# Fitting an antibody to 6-carboxy-5,6,7,8-tetrahydropterin synthase

The binder covers a patch of helices and loops, part charged and part nonpolar, on 6-carboxy-5,6,7,8-tetrahydropterin synthase from a Deltaproteobacteria bacterium. All structures and binding changes here come from a prediction model's assessment of each variant, and none is measured.

Target: MIWLTVRFSFEAAHERPEGPQRCRNLHGHGYKLFVTVGGDGGDPLEPDGVRRIVEAHVLRALHNRNLNEILPDVSLEGVTRWIWGRLRGKIPCLWEIRLFETPDVCIAYRGEGDGGNPTAGLTPPAPTIPSTPQG

Starting antibody Fv: VH: EVQLQQSGPELVKPGASVKMSCKASGYTDDDLYIHWVKQKPGQGLEWIGFIDVPVGGAKYNEKFKGKATLTSDKSSSTAYMELSSLTSKDSAVYYCARTRRPLSEDSYWGQGTTLTVSS VL: DVLMTQTPLSLPVSLGDQASISCRSSQSLVNSGGDNSLEWYLQKPGQSPKLLIYKASNRESGVPDRFSGSGSGTDFTLKISRVEAEDLGVYYCFQGLRGRATFGGGTKLEIK

Structure prediction before any mutation:
Amino acid sequence: MIWLTVRFSFEAAHERPEGPQRCRNLHGHGYKLFVTVGGDGGDPLEPDGVRRIVEAHVLRALHNRNLNEILPDVSLEGVTRWIWGRLRGKIPCLWEIRLFETPDVCIAYRGEGDGGNPTAGLTPPAPTIPSTPQG
Amino acid sequence: EVQLQQSGPELVKPGASVKMSCKASGYTDDDLYIHWVKQKPGQGLEWIGFIDVPVGGAKYNEKFKGKATLTSDKSSSTAYMELSSLTSKDSAVYYCARTRRPLSEDSYWGQGTTLTVSS
Amino acid sequence: DVLMTQTPLSLPVSLGDQASISCRSSQSLVNSGGDNSLEWYLQKPGQSPKLLIYKASNRESGVPDRFSGSGSGTDFTLKISRVEAEDLGVYYCFQGLRGRATFGGGTKLEIK
């Protein structure tokens, strides 16, 4: 099975009233988003097709915005689930997204759709290099 | 074209609970945020809260915390509102509405559900 | 929460008159994208509210050009250049900035 991963960056601000004290005021992050599609058994999009869809349906909405104006849950998990919901059904063979709020912390999500806090989706069997996005 | 179909009128006794529904159809994207709005006879519109139907996340007007509970069923594109401990002050028409957002450029309101609480 | 104040509460007019309705918010409605998050709705008797104006000045599709919205920040105005019978009803301003929403108290447009 072959996977394609396309990387995106966006800047956004949020405030988290129920988070740690230092996160309760408006502050910004440079998010890194990795979108992985499985290329086997279908008509997978080319990298430019994935780029067009993510730019049109995610980045246009979030880049340079206050996320509290867009999302009900502005935590890293909330943003990740929202991005998945925007992309599912638009990107053929969507396998996984990874979202970094800082260089050291990410959430990986594969669309389990469960309520509560299920185990995060597993990385695809074929490895990508997820630890430091190329700038 | 977007349509929001609400459940039928309810006649209930004080102290009971009621759950009403709002089913969305005809929309072309996955951004389905549903507001709930109260209107007592001859009065203005009062916002109750909203729910992100695919995700289940909700926000409430403080006045309605403890009175209203918003839930959703993503597979049927349906939003629900439960009102508890009903009194005559809860008698009203309740609307569900989709409003314009950066990601969804439609505005559409349900037909309203009339709730009558009578002793 | 954001307080939305509409004036007047009642606006009697003759058909063909110009009408003007004011909405003032307790906080700026300018969002992070630079748009005014202010909408105007009309509710005709026995009907659900319908959107007229979004982003303070943009007409919704199908809304006659006799309706215009203006203003920014905290002060907004809806104008109807020539009132017709189908324009009668209650007008509401609305804000939904950052998810928490507020309606104005309403302005009843009615025939003298």
């Amino acid at each position: 099975m072959i996977w394609l991963t396309v990387r995106f960056s966006f800047e956004a601000a949020h405030e988290r009233p129920e988070g740690p004290q230092r996160c309760r005021n408006l502050h910004g992050h440079g998010y890194k988003l990795f979108v992985t599609v499985g290329g086997d058994g279908g008509d997978p999009l080319e990298p430019d097709g994935v780029r067009r869809i993510v730019e049109a349906h995610v980045l246009r909405a979030l880049h340079n915005r206050n996320l509290n104006e867009i999302l009900p849950d502005v935590s890293l998990e909330g943003v990740t689930r929202w991005i998945w919901g925007r992309l599912r059904g638009k990107i053929p063979c969507l396998w996984e997204i990874r979202l970094f709020e800082t260089p050291d912390v990410c959430i990986a999500y594969r669309g389990e759709g469960d309520g509560g806090n299920p185990t995060a989706g597993l990385t695809p069997p074929a490895p990508t290099i997820p630890s430091t996005p190329q700038g | 074209e977007v349509q929001l179909q609400q459940s039928g009128p309810e006649l209930v006794k004080p102290g009971a609970s009621v759950k009403m529904s709002c089913k969305a159809s005809g929309y072309t994207d996955d951004d389905l945020y549903i507001h709930w709005v109260k209107q007592k006879p001859g009065q203005g519109l009062e916002w109750i809260g909203f729910i992100d139907v695919p995700v289940g996340g909700a926000k409430y007007n403080e006045k309605f915390k403890g009175k209203a509970t918003l839930t959703s069923d993503k597979s049927s594109s349906t939003a629900y509102m439960e009102l508890s401990s009903l009194t005559s002050k809860d008698s009203a028409v309740y609307y569900c509405a989709r409003t314009r957002r950066p990601l969804s450029e439609d505005s559409y309101w349900g037909q309203g559900t009339t709730l009558t609480v009578s002793s | 929460d954001v307080l939305m104040t509409q004036t007047p509460l009642s606006l009697p007019v003759s058909l063909g008159d110009q009408a003007s309705i004011s909405c003032r918010s307790s906080q700026s409605l300018v969002n992070s994208g630079g748009d005014n998050s202010l909408e105007w709705y009309l509710q005709k008797p026995g009907q659900s509210p319908k959107l007229l104006i979004y982003k303070a000045s943009n007409r919704e599709s199908g809304v006659p050009d006799r309706f215009s919205g203006s203003g920014s920040g905290t002060d907004f105005t809806l104008k109807i250049s020539r009132v017709e019978a189908e324009d009668l009803g209650v007008y509401y301003c609305f804000q939904g900035l950052r998810g928490r929403a507020t309606f104005g108290g309403g302005t009843k447009l009615e025939i003298k």

HC and LC mark the antibody's heavy and light chains, each numbered sequentially, and unprefixed residues belong to the target. Each step alters the template, the best design so far.

## Step 1

Problem: HC Y33 hydrogen-bonds to W82 and the I70 backbone and rests on P72. HC P102 lies against I70, and LC N31 grazes R65 and E69. What does HC Y33V + HC P102Y + LC N31K do?

Solution: The modelled interaction gets much weaker, with no reliable pose. Valine cannot make tyrosine's side-chain hydrogen bonds, a plausible cause, though any of the three could be responsible.

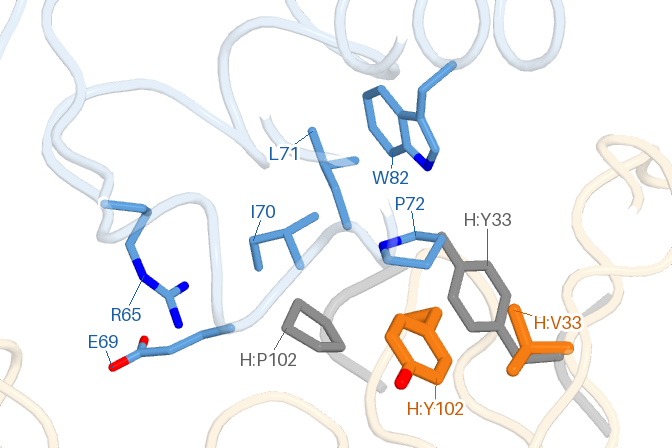
HC P102Y and HC Y33V overlaid on the template's pose near I70, P72 and W82, with old side chains gray, new ones orange and target residues blue. In every panel, a dashed line is a polar contact in that particular model; the text goes by what most predictions agree on, which may be fewer bonds.

## Step 2

Problem: HC L103 sits against A61 and W82. How does HC L103S fare?

Solution: Predicted binding hardly moves, and the template stays. Serine only brushes E69, and HC K59 leaves P72, so the leucine's nonpolar contacts seem dispensable here.

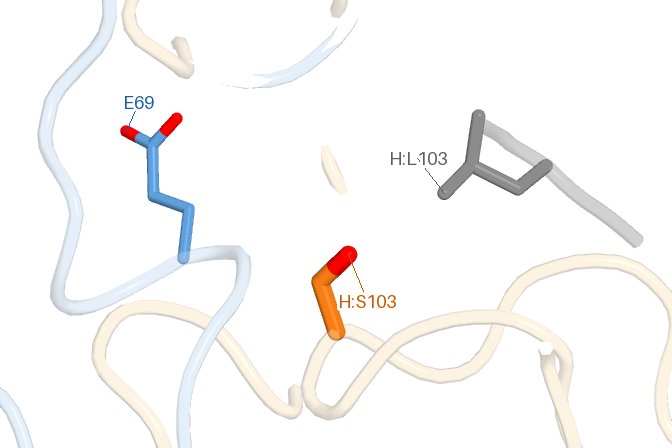
HC L103S near E69, with the old binder overlaid on the new pose.

## Step 3

Problem: LC G96, in CDR-L3, has no lasting target contact. What follows from LC G96N?

Solution: It is predicted to strengthen binding and enters the template. Asparagine makes no lasting contact either, and LC R98 leaves N68. The contacts do not explain the gain, though replacing a flexible glycine might steady the loop.

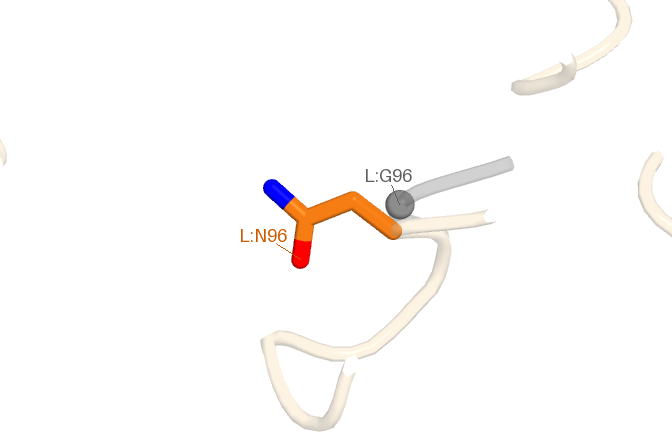
LC G96N, with no target residue close enough to draw.

## Step 4

Problem: HC F50 rests on P72, and LC N31 skims R65 and E69. What about HC F50K + LC N31S?

Solution: The modelled interaction weakens sharply, leaving no dependable pose. Trading an aromatic ring for a charge beside nonpolar proline may be costly, but the two substitutions cannot be separated.

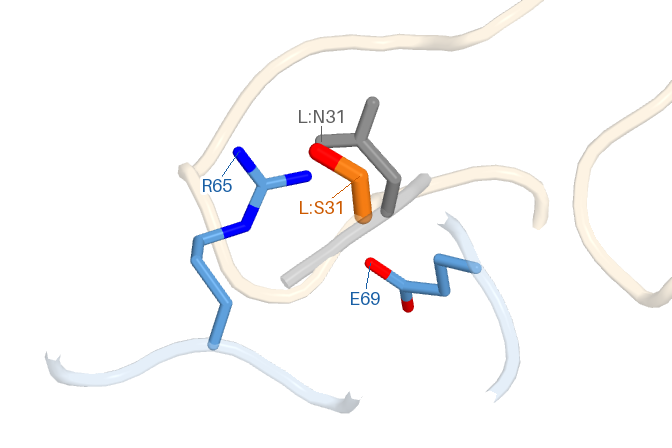
LC N31S beside R65 and E69.

## Step 5

Problem: In CDR-H2, HC D52 grazes P72 and W82, HC P54 has no lasting contact, and HC G57 brushes P72. How does HC D52Y + HC P54I + HC G57K compare?

Solution: Predicted binding is about level, so none is kept. Tyrosine settles on P72 and W82, isoleucine skims R88, and lysine meets P72 and forms a salt bridge with D73. HC L103 also reaches H57 and R60. More contacts need not mean a better interface.

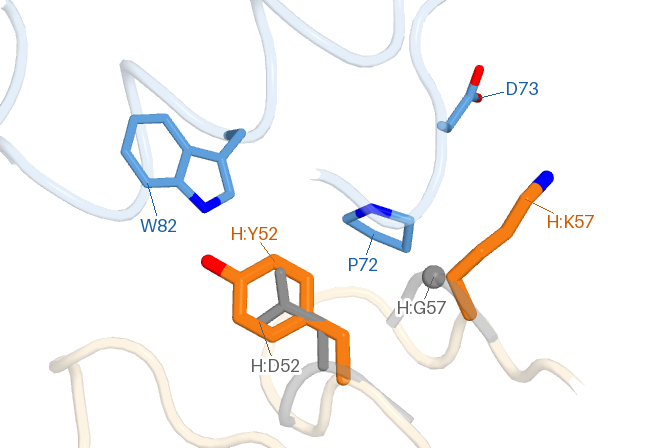
HC D52Y and HC G57K with P72, D73 and W82.

## Step 6

Problem: HC P54 stays clear of the target, while LC N31 lightly touches R65 and E69. What comes of HC P54D + LC N31E?

Solution: The pair is predicted to weaken binding greatly, and no trustworthy pose emerges. The new glutamate may repel E69, although the aspartate could also contribute.

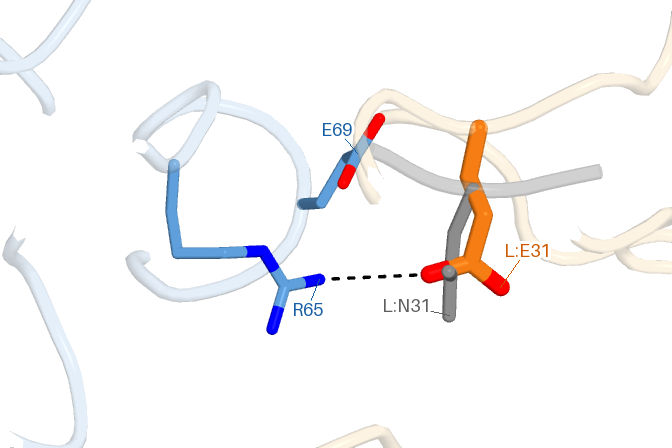
LC N31E beside R65 and E69.

## Step 7

Problem: LC N31 grazes R65 and E69, LC G33 grazes R65, and LC G99 grazes N68. What does LC N31L + LC G33N + LC G99L do?

Solution: The modelled interaction gets stronger, and all three join the template. LC L31 lies against E69, LC N33 against R65, and LC L99 along E69, I70, L71 and P72. HC D52 gains a salt bridge to R86, and LC R98 returns to N68. Covering the partly nonpolar stretch probably helps, but the credit is shared.

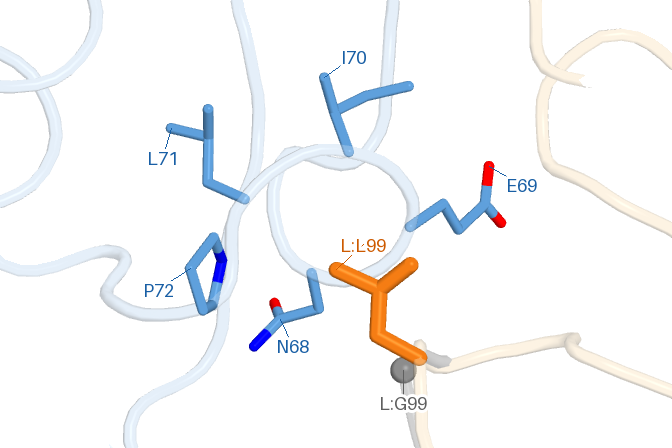
LC G99L along N68, E69, I70, L71 and P72.

## Step 8

Problem: HC D52 now pairs with R86. What is the effect of HC D52N?

Solution: Predicted binding becomes far weaker. Asparagine loses the salt bridge and only brushes P72, while HC D30 picks up G85. The two side chains are similar in size, so charge likely matters in this template. Step 5 tolerated tyrosine here, but before this bridge had formed.

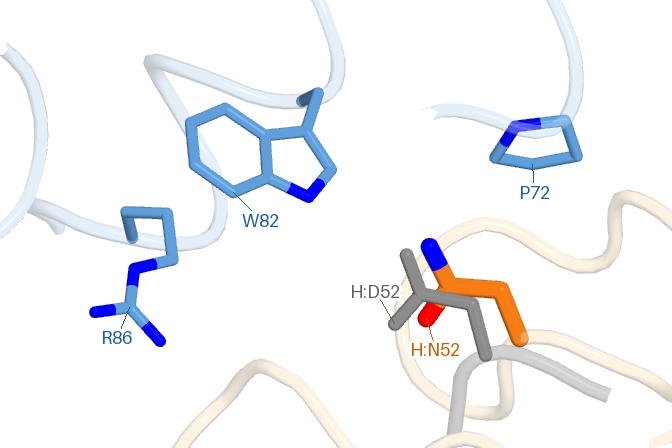
HC D52N with P72, W82 and R86.

## Step 9

Problem: HC Y33 hydrogen-bonds to I70 and W82, and LC S32 to R65, N66 and E69. LC R98 forms a salt bridge with E15 and rests on N68. How does HC Y33H + LC S32G + LC R98Q fare?

Solution: The modelled interaction is much weaker, with no convincing pose. Two hydroxyls and a positive charge disappear together, probably breaking several polar links whose separate worth is unknown.

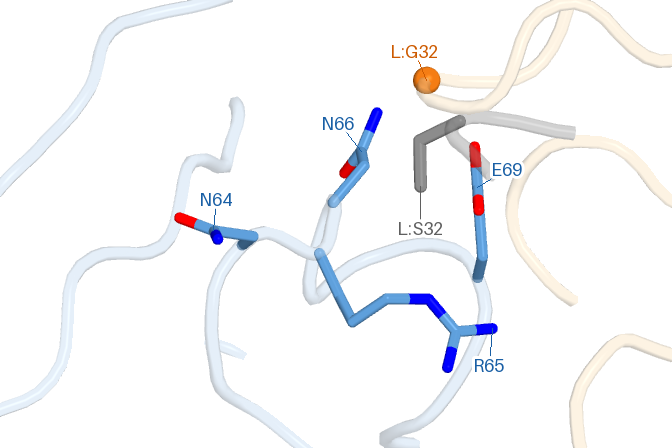
LC S32G among N64, R65, N66 and E69.

## Step 10

Problem: HC D30 forms a salt bridge with K90, and LC L31 lies against E69. What follows from HC D30W + LC L31Y?

Solution: This is predicted to weaken binding and is dropped. Tyrosine still meets E69, but tryptophan only skims A56 and R86. The lost charge pair is the likelier cause, though it is not tested alone.

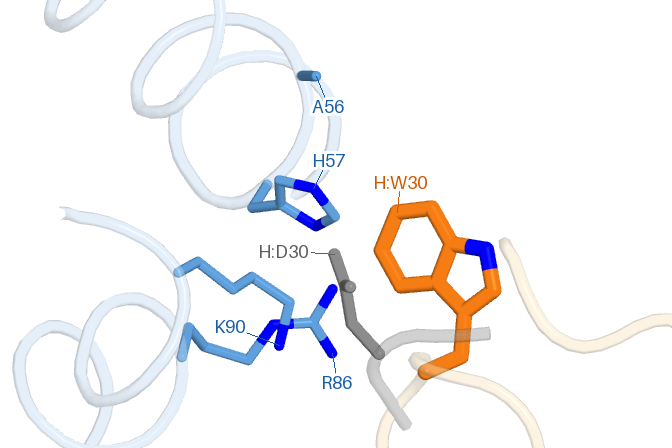
HC D30W with A56, H57, R86 and K90.

## Step 11

Problem: HC D31 forms a salt bridge with R86, and HC A58 has no lasting contact. What does HC D31S + HC A58S do?

Solution: The modelled interaction strengthens, and both are carried forward. HC S31 brushes R86 and HC S58 brushes P72. HC D30 now pairs with R86, while HC D52 lets go of it. HC R101 loses its hydrogen bond to I70 and nears the like-charged R65. Perhaps R86 needs just one well-placed acid, but neither substitution is isolated.

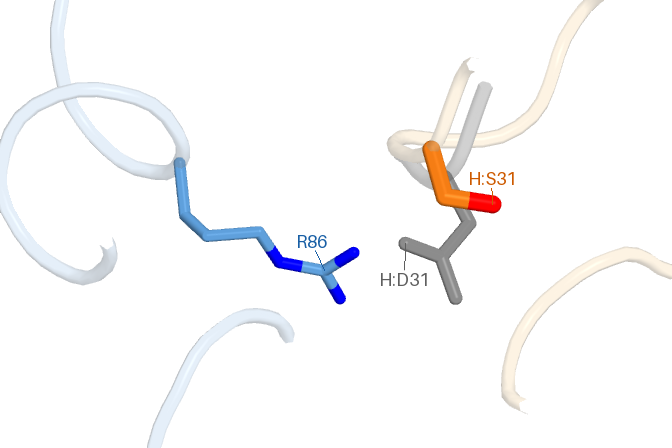
HC D31S beside R86.

## Step 12

Problem: LC L99 covers E69, I70, L71 and P72. How does LC L99I compare?

Solution: Predicted binding weakens, so leucine stays. Isoleucine touches the same four residues, leaving the loss unexplained by contacts. Its branch nearer the backbone may fit less comfortably.

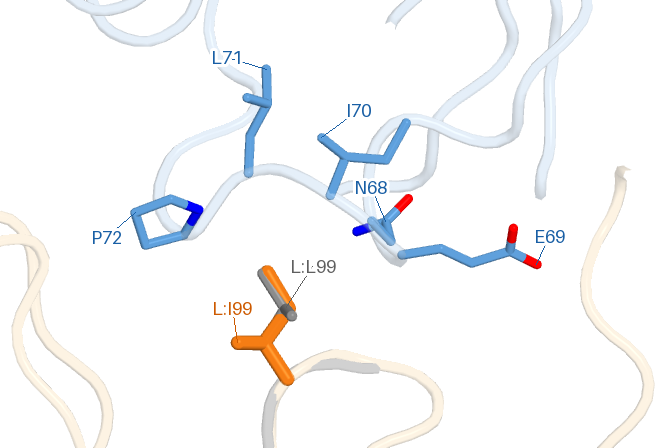
LC L99I along N68, E69, I70, L71 and P72.

## Step 13

Problem: HC P54 makes no lasting target contact. What about HC P54A?

Solution: The modelled interaction is essentially unchanged, and the template stands. Alanine also stays clear, suggesting the loop does not need proline's rigidity.

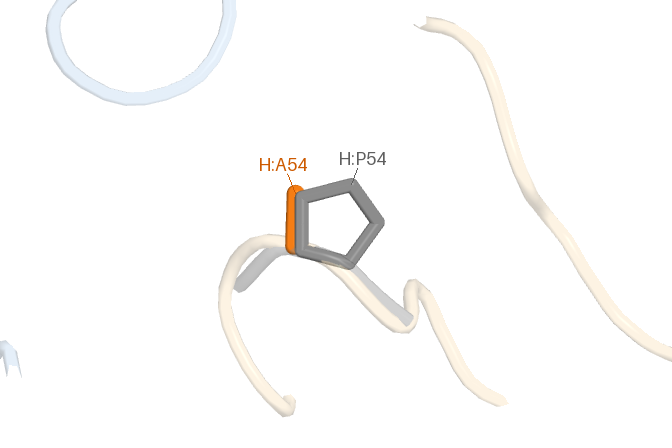
HC P54A, with no target residue close enough to draw.

## Step 14

Problem: HC G57 just reaches P72. What comes of HC G57W?

Solution: It is predicted to weaken binding severely, and no reliable pose remains. A broad, rigid ring probably cannot fit where step 5's flexible lysine could.

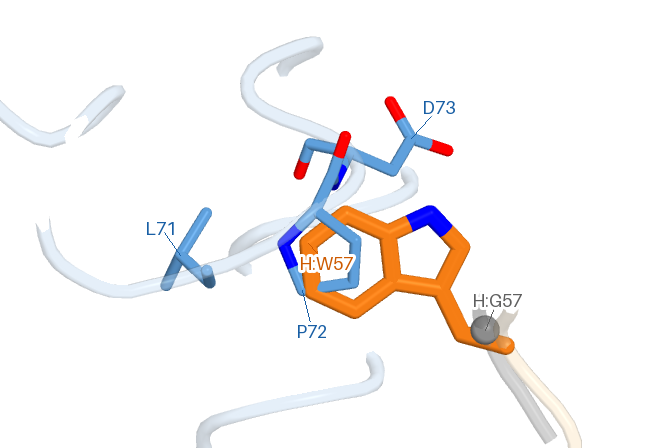
HC G57W overlaid on the template's pose near L71, P72 and D73.

## Step 15

Problem: From the same light touch on P72, what does HC G57A do?

Solution: Predicted binding holds steady, and glycine is retained. Alanine settles on P72, while LC S32 loses its packing against R65. A methyl group apparently fits without net benefit.

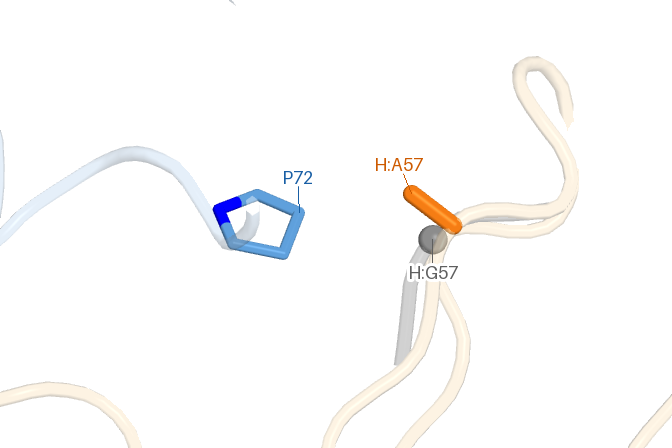
HC G57A beside P72.

## Step 16

Problem: HC G57 grazes P72, and HC D106 in CDR-H3 has no lasting contact. How does HC G57A + HC D106N fare?

Solution: The modelled interaction stays much the same, so neither is adopted. The contact changes repeat step 15, and asparagine stays off the target, suggesting this charge matters little.

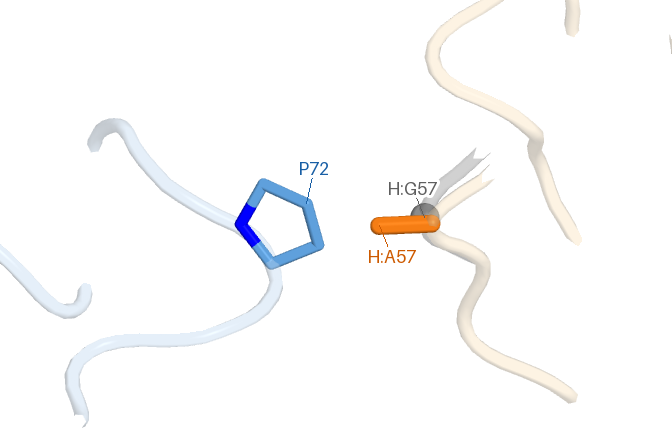
HC G57A next to P72.

## Step 17

Problem: HC L103 rests on I70 and W82, and LC L31 on E69. LC R98 pairs with E15 and touches N68. What follows from HC L103N + LC L31F + LC R98K?

Solution: Predicted binding gets far weaker, with no dependable pose. Shorter lysine may miss E15, or phenylalanine may crowd E69. HC L103 tolerated serine earlier, but the cause remains unresolved.

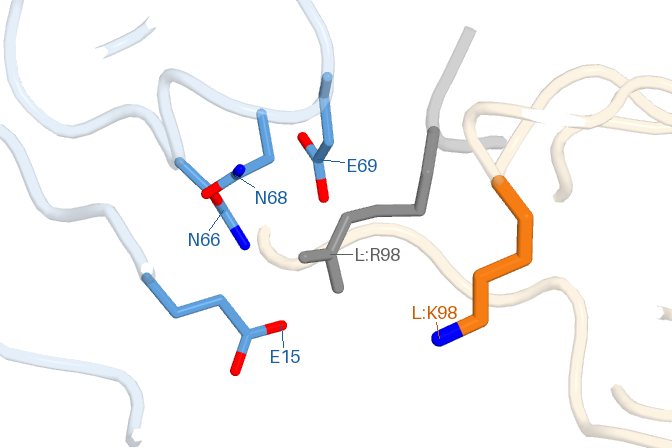
LC R98K overlaid on the template's pose near E15, N66, N68 and E69.

## What this target wants

The best design comes from step 11 and carries HC D31S + HC A58S + LC N31L + LC G33N + LC G96N + LC G99L. Its modelled interaction is much stronger than the starting antibody's, with moderate confidence in the interface.

Final design: VH: EVQLQQSGPELVKPGASVKMSCKASGYTDDSLYIHWVKQKPGQGLEWIGFIDVPVGGSKYNEKFKGKATLTSDKSSSTAYMELSSLTSKDSAVYYCARTRRPLSEDSYWGQGTTLTVSS VL: DVLMTQTPLSLPVSLGDQASISCRSSQSLVLSNGDNSLEWYLQKPGQSPKLLIYKASNRESGVPDRFSGSGSGTDFTLKISRVEAEDLGVYYCFQNLRLRATFGGGTKLEIK

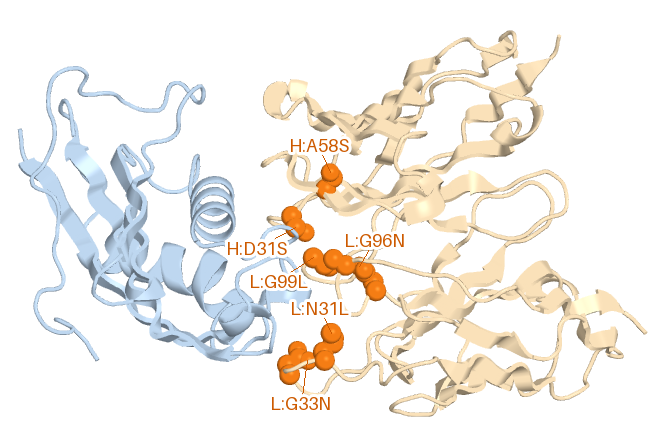
The final complex, with the target pale blue, the binder pale orange and side chains that differ from the start as orange spheres.

The predictions favor nonpolar cover along E69 to P72, with leucine preferred to isoleucine at LC 99, alongside LC L31, HC F50 and HC P102. Around it, they favor retaining the hydroxyls of HC Y33, for I70 and W82, and LC S32, for R65 and E69, plus LC R98 for E15. Most of these are changed only in combination, so their individual importance is inferred.

R86 appears to want an acidic partner, supplied in the end by HC D30. Asparagine is favored over glycine at LC 96, despite making no lasting contact.

The predictions discourage tryptophan at HC 57, neutralizing HC D52 while it pairs with R86, and removing several polar contacts at once. Alanine at HC 54 or HC 57 is tolerated but brings no predicted gain.